User: A tyrosine on one of the target's helices stands out in this binding site. The target is a DUF4398 domain-containing protein from a candidate division NC10 bacterium, possibly just one domain of it.

Target sequence: MGPAMTEEERAKKTAHLENSRTLGEQAYDDMYEKAHSPSAATACYNNAKEAFYAAINAANELGLTDEARRLEARLQHIKAVFRNQFP

Starting minibinder, 85 residues: GSKNYKVFLEESKIPKNLKELKVVKVNAKVILDGKEYPLSVQVLNDGGVLKARIKPPPSEEYSEELLKKLKEAVQEAVSEYLKRQ

This is the structural model for those sequences.
Amino acid sequence: MGPAMTEEERAKKTAHLENSRTLGEQAYDDMYEKAHSPSAATACYNNAKEAFYAAINAANELGLTDEARRLEARLQHIKAVFRNQFP
Amino acid sequence: GSKNYKVFLEESKIPKNLKELKVVKVNAKVILDGKEYPLSVQVLNDGGVLKARIKPPPSEEYSEELLKKLKEAVQEAVSEYLKRQ
């Protein structure tokens, strides 16, 4: 563990983790809502990836190894969906 | 080959005229290798081709191989529905 994180810093990072996960799931759902537009669906997919990368990074910085692993599994699922069902 | 799946598709919600339609969401269930897979399915007309996209339940993370099998099954069911119209 690097320099000690304050309780305030930890709380902010935890909120960032949860917000990023929520944004990632929303972008994944939006990807389906943009089914008629390959470019818009791809943009939603990229947004989902960016959000999940941010969530994973936050989980790792918080030392939440199990959470980081679950988020990575979710991201790999989203990648598989896009690869096999979208442009 | 021999197919080892059955598909129950909510066909009543798929409009007969798919040209100009946005995304149509219907429910489906695939029976594959004795197991039931409830799915949300999006049906769209893409350049004259009827395409189906499956959306697994939020709690499920299917393997890429399973996703391909489920999509293929649902795509076939959508294609057969269109032929009956």
């Amino acid at each position: 563990m690097g320099p000690a994180m304050t309780e305030e810093e930890r709380a902010k990072k935890t909120a960032h983790l949860e917000n990023s996960r929520t944004l990632g799931e929303q972008a994944y759902d939006d990807m389906y809502e943009k089914a008629h537009s390959p470019s818009a669906a791809t943009a939603c997919y990229n947004n989902a990836k960016e959000a999940f990368y941010a969530a994973i990074n936050a989980a790792n910085e918080l030392g939440l190894t199990d959470e980081a692993r679950r988020l990575e599994a979710r991201l790999q699922h989203i990648k598989a969906v896009f690869r096999n069902q979208f442009p | 080959g021999s197919k080892n799946y059955k598909v129950f598709l909510e066909e009543s919600k798929i409009p007969k005229n798919l040209k100009e339609l946005k995304v149509v969401k219907v429910n489906a269930k695939v029976i594959l290798d004795g197991k039931e897979y409830p799915l949300s399915v999006q049906v769209l007309n893409d350049g004259g081709v009827l395409k189906a996209r499956i959306k697994p339940p939020p709690s499920e993370e299917y393997s890429e191989e399973l996703l391909k099998k489920l999509k293929e099954a649902v795509q076939e069911a959508v294609s057969e529905y269109l032929k009956r119209q």

How does the binder meet that tyrosine?

Expert: Target Tyr32 lies against binder Gln42 and Lys55 and hydrogen-bonds with the backbone of binder Ile54. A binder loop meets target Arg74 and His77, and a binder helix runs along target Ala80 to Gln85. All structures and binding changes here are computed, with no confirmation by measurement.

User: Do L21A, R53E, E61L and Y62F make this a better or a worse binder?

Expert: A far worse one, by prediction. Originally, binder Arg53 hydrogen-bonds to the backbone of target Ala35 and Gln85, and binder Glu61 rests against target Arg74 and His77, while the other mutated residues only graze the target. The variant cannot be placed reliably, so contacts cannot explain the loss.

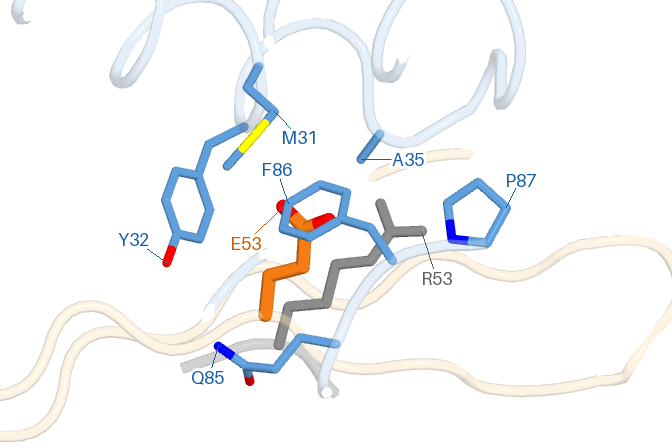
R53E, with the variant laid onto the earlier pose, shows the old side chain in gray, the new in orange, and target residues including Tyr32, Ala35 and Gln85 in blue. These views use one predicted model apiece and draw its polar contacts as dashes; some don't hold up in repeat predictions, and the text doesn't count them.

User: Relative to the starting design, would L21G, L44F, L66A and L82D raise or lower binding?

Expert: Raise it, the predictions say, making this the incumbent, the design that mutations now build on. Binder positions 21 and 44 lose contact with target His36, while 66 and 82 have no steady contact before or after. Binder Arg53 trades its hydrogen bonds to the target backbone for packing against Tyr32, and binder Ile54 settles against target Gln85. That shift may help, but no single mutation can be credited.

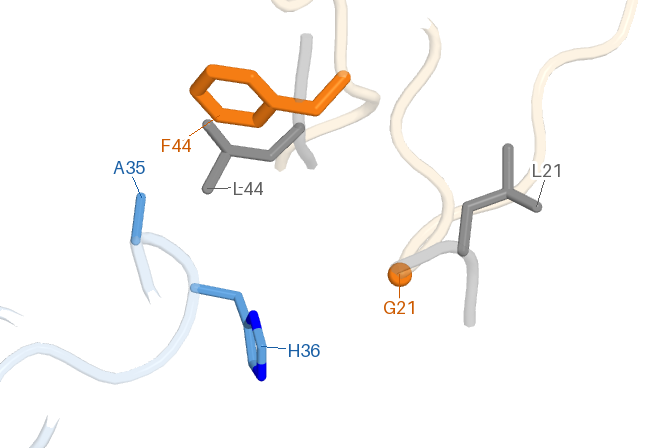
L44F and L21G are shown with target Ala35 and His36.

User: Weaker or stronger: the binder with P56V?

Expert: Weaker, by prediction. Valine touches target His77 as proline does, but binder Arg53 and Ile54 lose some packing. Proline's ring restricts the backbone, so it may help position the neighboring strand.

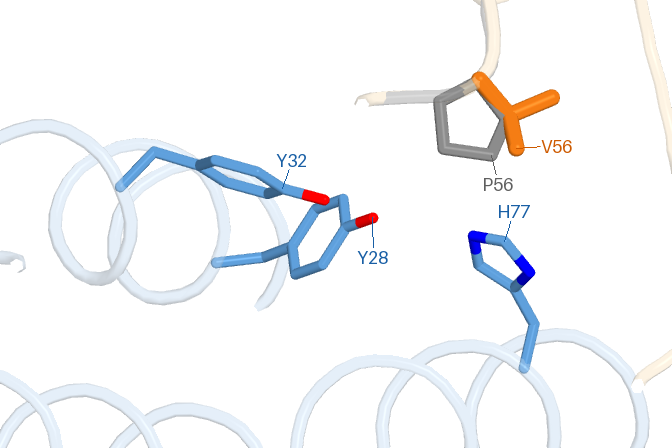
P56V is shown with target Tyr28, Tyr32 and His77.

User: Is the binder better or worse with E60G, E61Q, Y62Q and E64A?

Expert: Far worse, as modelled. The salt bridges from binder Glu61 to target Arg74 and from binder Glu64 to target Arg83 disappear, as does the light contact at binder position 60. Binder Gln62 gains a backbone hydrogen bond to target His77, which probably cannot replace the lost charge pairing and packing.

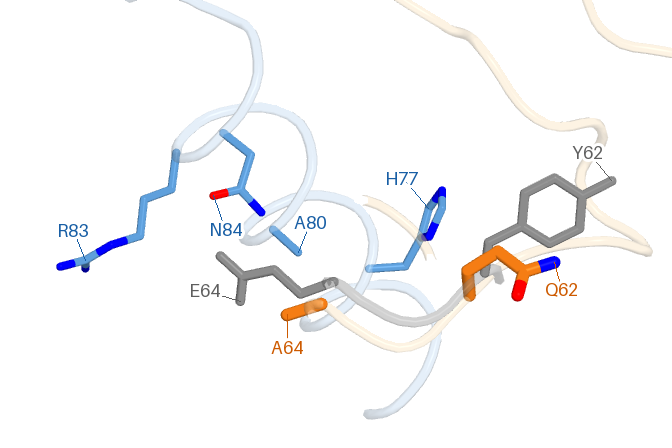
E64A and Y62Q appear beside target His77, Ala80, Arg83 and Asn84.

User: Would K25L, R53A, E61D and K68L raise or lower binding relative to the incumbent?

Expert: They are expected to lower it sharply. Binder Leu25 cannot keep lysine's salt bridge to target Glu33, and the shorter binder Asp61 hardly reaches target Arg74. Binder Ala53 retains target Tyr32 but loses Ala35, Gln85 and Phe86, while binder position 68 still touches target Asn84. Any of these losses could contribute.

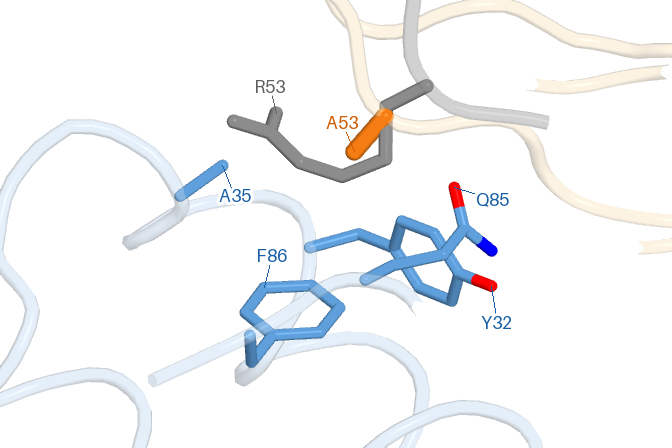
R53A is shown with target Tyr32, Ala35, Gln85 and Phe86.

User: Weaker or stronger with E61Y alone?

Expert: Predicted binding is weaker. Tyrosine stays against target His77 but gives up glutamate's packing and salt bridge with target Arg74. This suggests that an aromatic ring is a poor exchange for a negative charge beside that arginine.

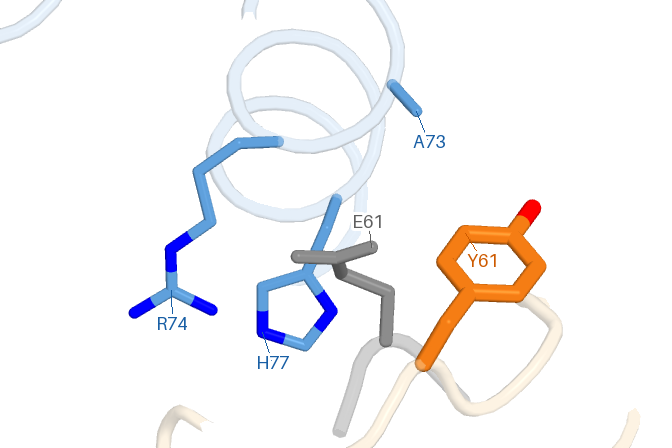
E61Y appears beside target Ala73, Arg74 and His77.

User: Does P56T make a better or a worse binder?

Expert: A much worse one, as computed. Threonine keeps the packing against target His77 and even adds a hydrogen bond to it, so the local contacts do not explain the drop. As with valine, binder Ile54 loses packing against target Gln85, again hinting that proline shapes the backbone.

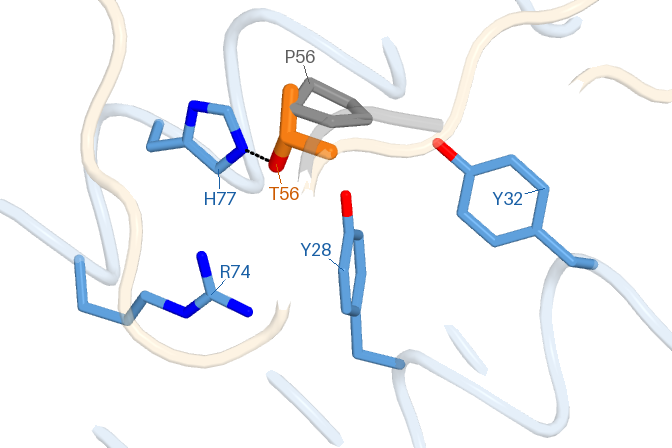
P56T is shown with target Tyr28, Tyr32, Arg74 and His77.

User: Would I54F be expected to raise or lower binding?

Expert: Lower it greatly, by prediction. This strand position keeps its backbone hydrogen bonds to target Tyr32 and Gln85 and its packing against Gln85. Its neighbors gain contacts, but binder Glu61 loses its hold on target Arg74. The larger ring may shift how the binder sits.

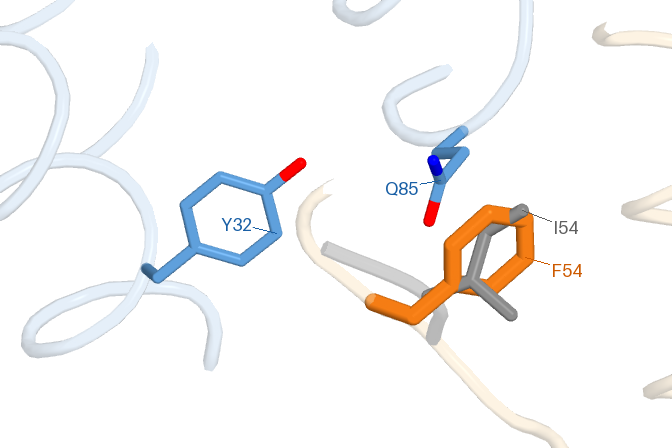
I54F appears with target Tyr32 and Gln85.

User: Weaker or stronger: the binder with K55E?

Expert: Far weaker, as modelled. Binder Lys55 forms a salt bridge with target Asp29 and lies along target Tyr32. Glutamate loses the bridge and only brushes the tyrosine, and other binder contacts with target Tyr32, Arg74 and His77 fall away. Repulsion between the acidic side chains is a plausible cause.

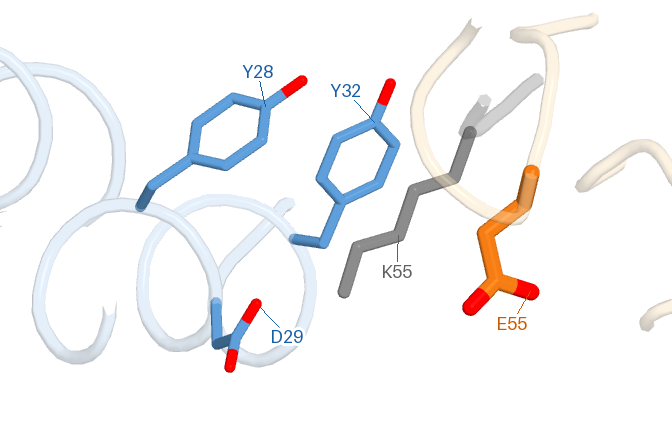
K55E is shown with target Tyr28, Asp29 and Tyr32.

User: Do R53S, P56N, P58K and E61L give a better or a worse binder?

Expert: The prediction is far worse. They remove the binder's arginine beside target Tyr32 and Phe86, loop prolines near target His77 and Arg74, and the glutamate paired with Arg74. No dependable arrangement of the complex emerges, so the new contacts are unknown.

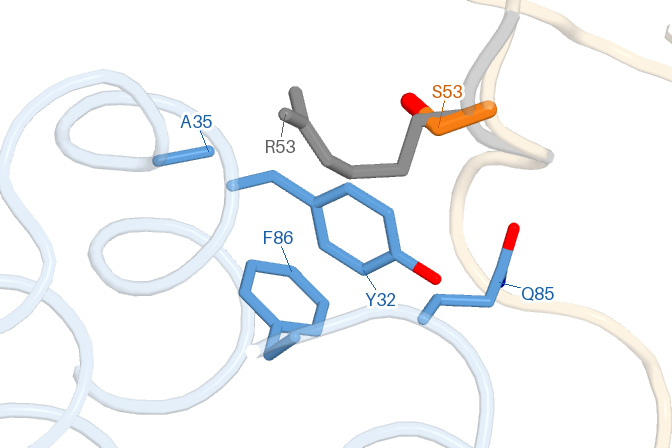
R53S, with the variant laid onto the earlier pose, appears beside target Tyr32, Ala35, Gln85 and Phe86.

User: Against the incumbent, would R53N, I54T, P57W and L67V raise or lower binding?

Expert: Expected binding falls steeply. In the incumbent, binder Arg53 and Ile54 meet target Tyr32 and Gln85, binder Leu67 touches target Ala80, and binder Pro57 has no lasting contact. The variant's placement is too uncertain to show which mutation matters.

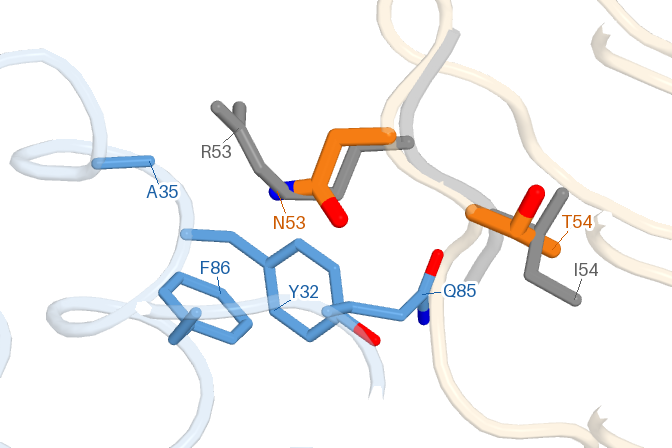
R53N and I54T, with the variant laid onto the earlier pose, appear beside target Tyr32, Ala35, Gln85 and Phe86.

User: Weaker or stronger with E64Y?

Expert: Neither; predicted binding is comparable, and the incumbent stays. On the binder's helix, Glu64 touches target Ala80, pairs with Arg83 and hydrogen-bonds to Asn84. Tyrosine instead lies against target Arg83 and Asn84, and its broad ring may compensate for the lost polar interactions.

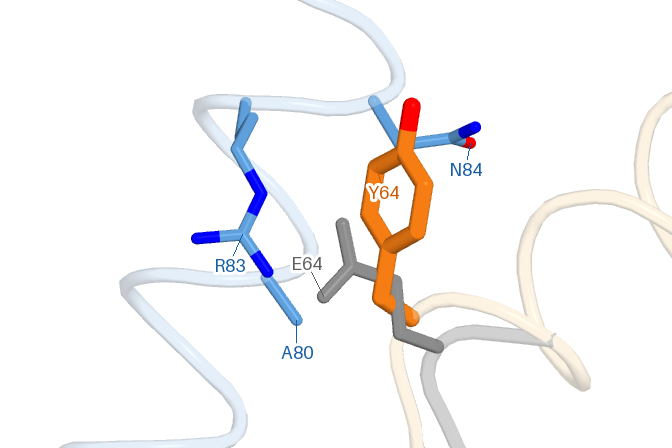
E64Y is shown with target Ala80, Arg83 and Asn84.

User: Is the binder better or worse with E64Q?

Expert: Worse, by prediction. Glutamine is close to glutamate in shape but uncharged, and it merely grazes target Ala80 and Arg83 while losing Asn84. Together with the tyrosine trial, this suggests the position needs either a charge pair or substantial packing.

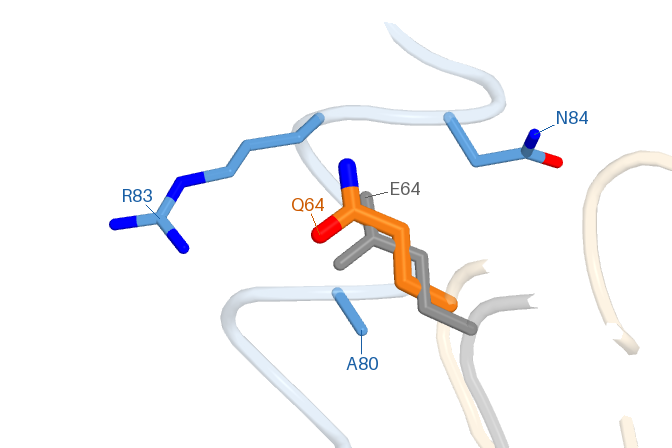
E64Q appears beside target Ala80, Arg83 and Asn84.

User: Would R53W raise or lower binding?

Expert: It is predicted to lower it greatly. Tryptophan keeps arginine's packing partners and adds target Met31 and Ala41. However, binder Gln42 loses its hydrogen bond to target Tyr32, and binder Ile54 and Glu61 lose packing against target Gln85 and Arg74, respectively. The bulky ring may gain local contact at the expense of the wider fit.

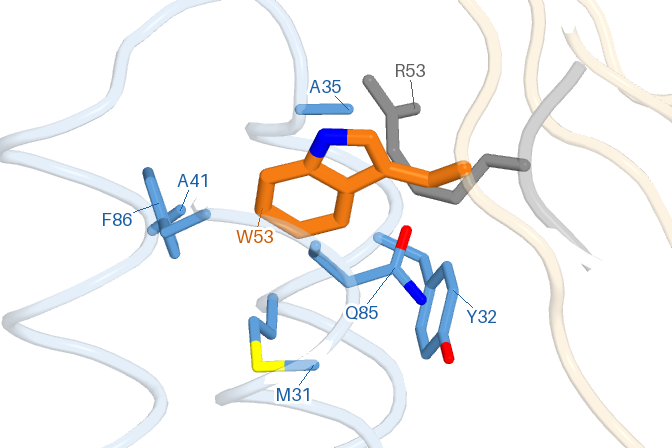
R53W is shown with target Met31, Tyr32, Ala35, Ala41, Gln85 and Phe86.

User: Weaker or stronger: the binder with Q42R, E64P, L67F and K71H?

Expert: Weaker, as computed. Binder Arg42 trades a hydrogen bond to target Tyr32 for a salt bridge with Glu33, and binder Phe67 and His71 rest against target Gln85. But binder Pro64 loses glutamate's contacts, including target Arg83, and may disturb the helix. The individual effects cannot be separated.

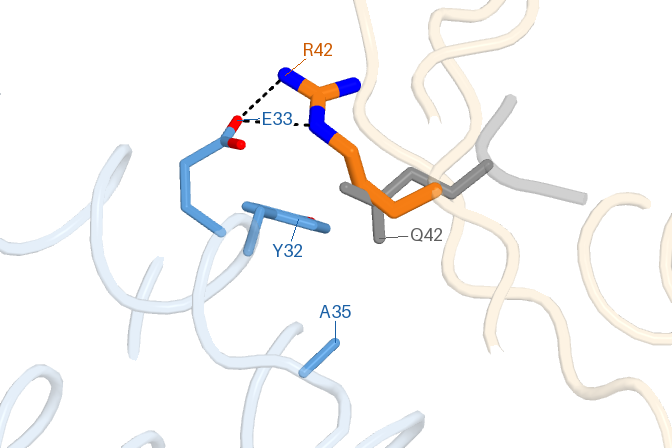
Q42R appears with target Tyr32, Glu33 and Ala35.

User: Does Q42Y make a better or a worse binder?

Expert: A better one, by prediction, and it becomes the incumbent. This strand position loses its hydrogen bond to the backbone of target Tyr32 but still packs against that residue, possibly benefiting from contact between aromatic side chains. Binder Val23 and Phe44 also gain contact with target His36, though that happens in some losing variants too.

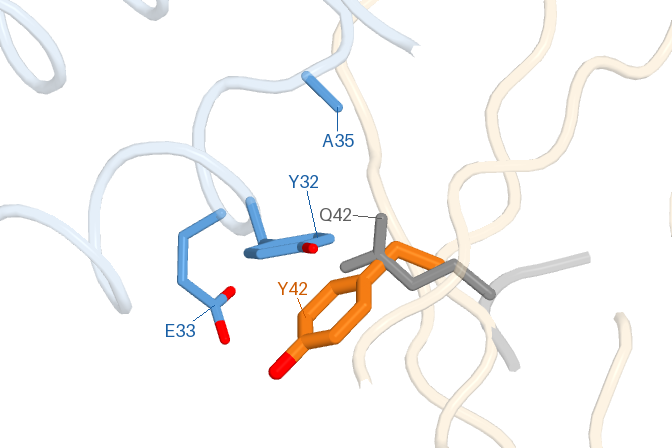
Q42Y is shown with target Tyr32, Glu33 and Ala35.

User: Relative to this incumbent, would G21N, V23R, Y42N and E60Q raise or lower binding?

Expert: Lower it, as modelled. Binder Arg23 leaves target His36 for a salt bridge with Glu33 and a hydrogen bond to Tyr32's backbone, and the backbone of binder Gln60 bonds to target Arg74. Yet binder Asn42 scarcely reaches target Tyr32, and binder Asn21 makes no steady contact. The polar gains apparently do not offset the lost packing, which extends to binder Phe44 and Ile54.

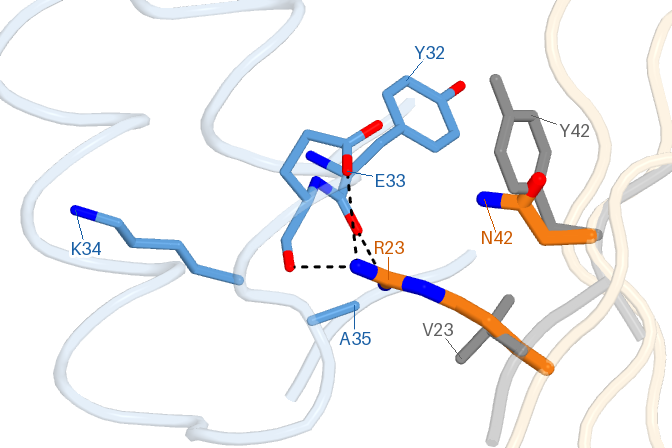
V23R and Y42N, with the old binder laid onto the new pose, appear beside target Tyr32, Glu33, Lys34 and Ala35.

User: Weaker or stronger with Y42F, F44T, I54Q and E61L?

Expert: Weaker, by prediction. Binder positions 42, 44 and 54 keep their partners, but binder Leu61 loses target Arg74 and only skims His77. The missing salt bridge is a plausible cause, consistent with E61Y, although this trial does not isolate it.

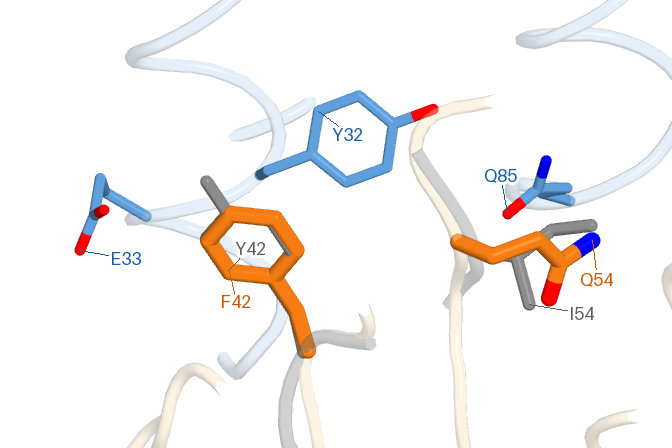
I54Q and Y42F are shown with target Tyr32, Glu33 and Gln85.

User: Which design is best overall?

Expert: The one carrying L21G, Q42Y, L44F, L66A and L82D. It is predicted to bind far better than the starting design, with a confidently modelled interface.

Final sequence: GSKNYKVFLEESKIPKNLKEGKVVKVNAKVILDGKEYPLSVYVFNDGGVLKARIKPPPSEEYSEEALKKLKEAVQEAVSEYDKRQ

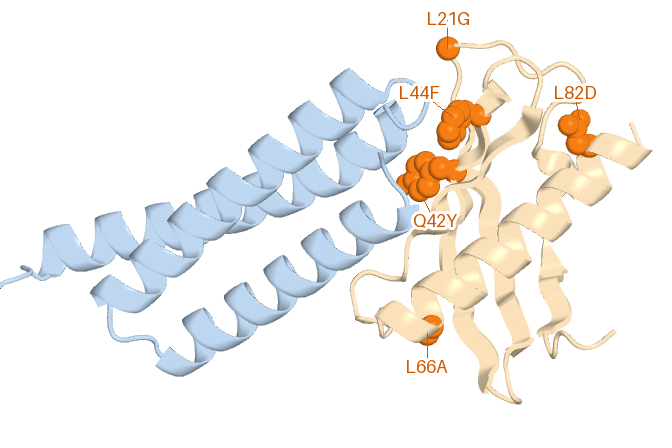
The whole final complex shows the target in pale blue and the binder in pale orange, with side chains that differ from the start as orange spheres.

User: What does this target want from a binder?

Expert: The predictions favor surrounding target Tyr32 with a tyrosine at binder position 42, an arginine at 53 that also reaches target Gln85 and Phe86, and a lysine at 55 that pairs with target Asp29. Binder Ile54 supplies backbone hydrogen bonds, and proline is preferred just after it at 56.

Facing the target's arginines, they favor binder Glu61 for Arg74 and binder Glu64 for Arg83, with tyrosine comparable at 64. Packing completes the interface: binder Val23 and Phe44 at target His36, binder Leu67 at target Val81, and binder Lys71 at target Gln85.

On the binder, they disfavor reversing the charge at 55, replacing Pro56 or Glu61, placing glutamine at 64, and putting bulky rings at 53 or 54, even when those rings bring new contacts.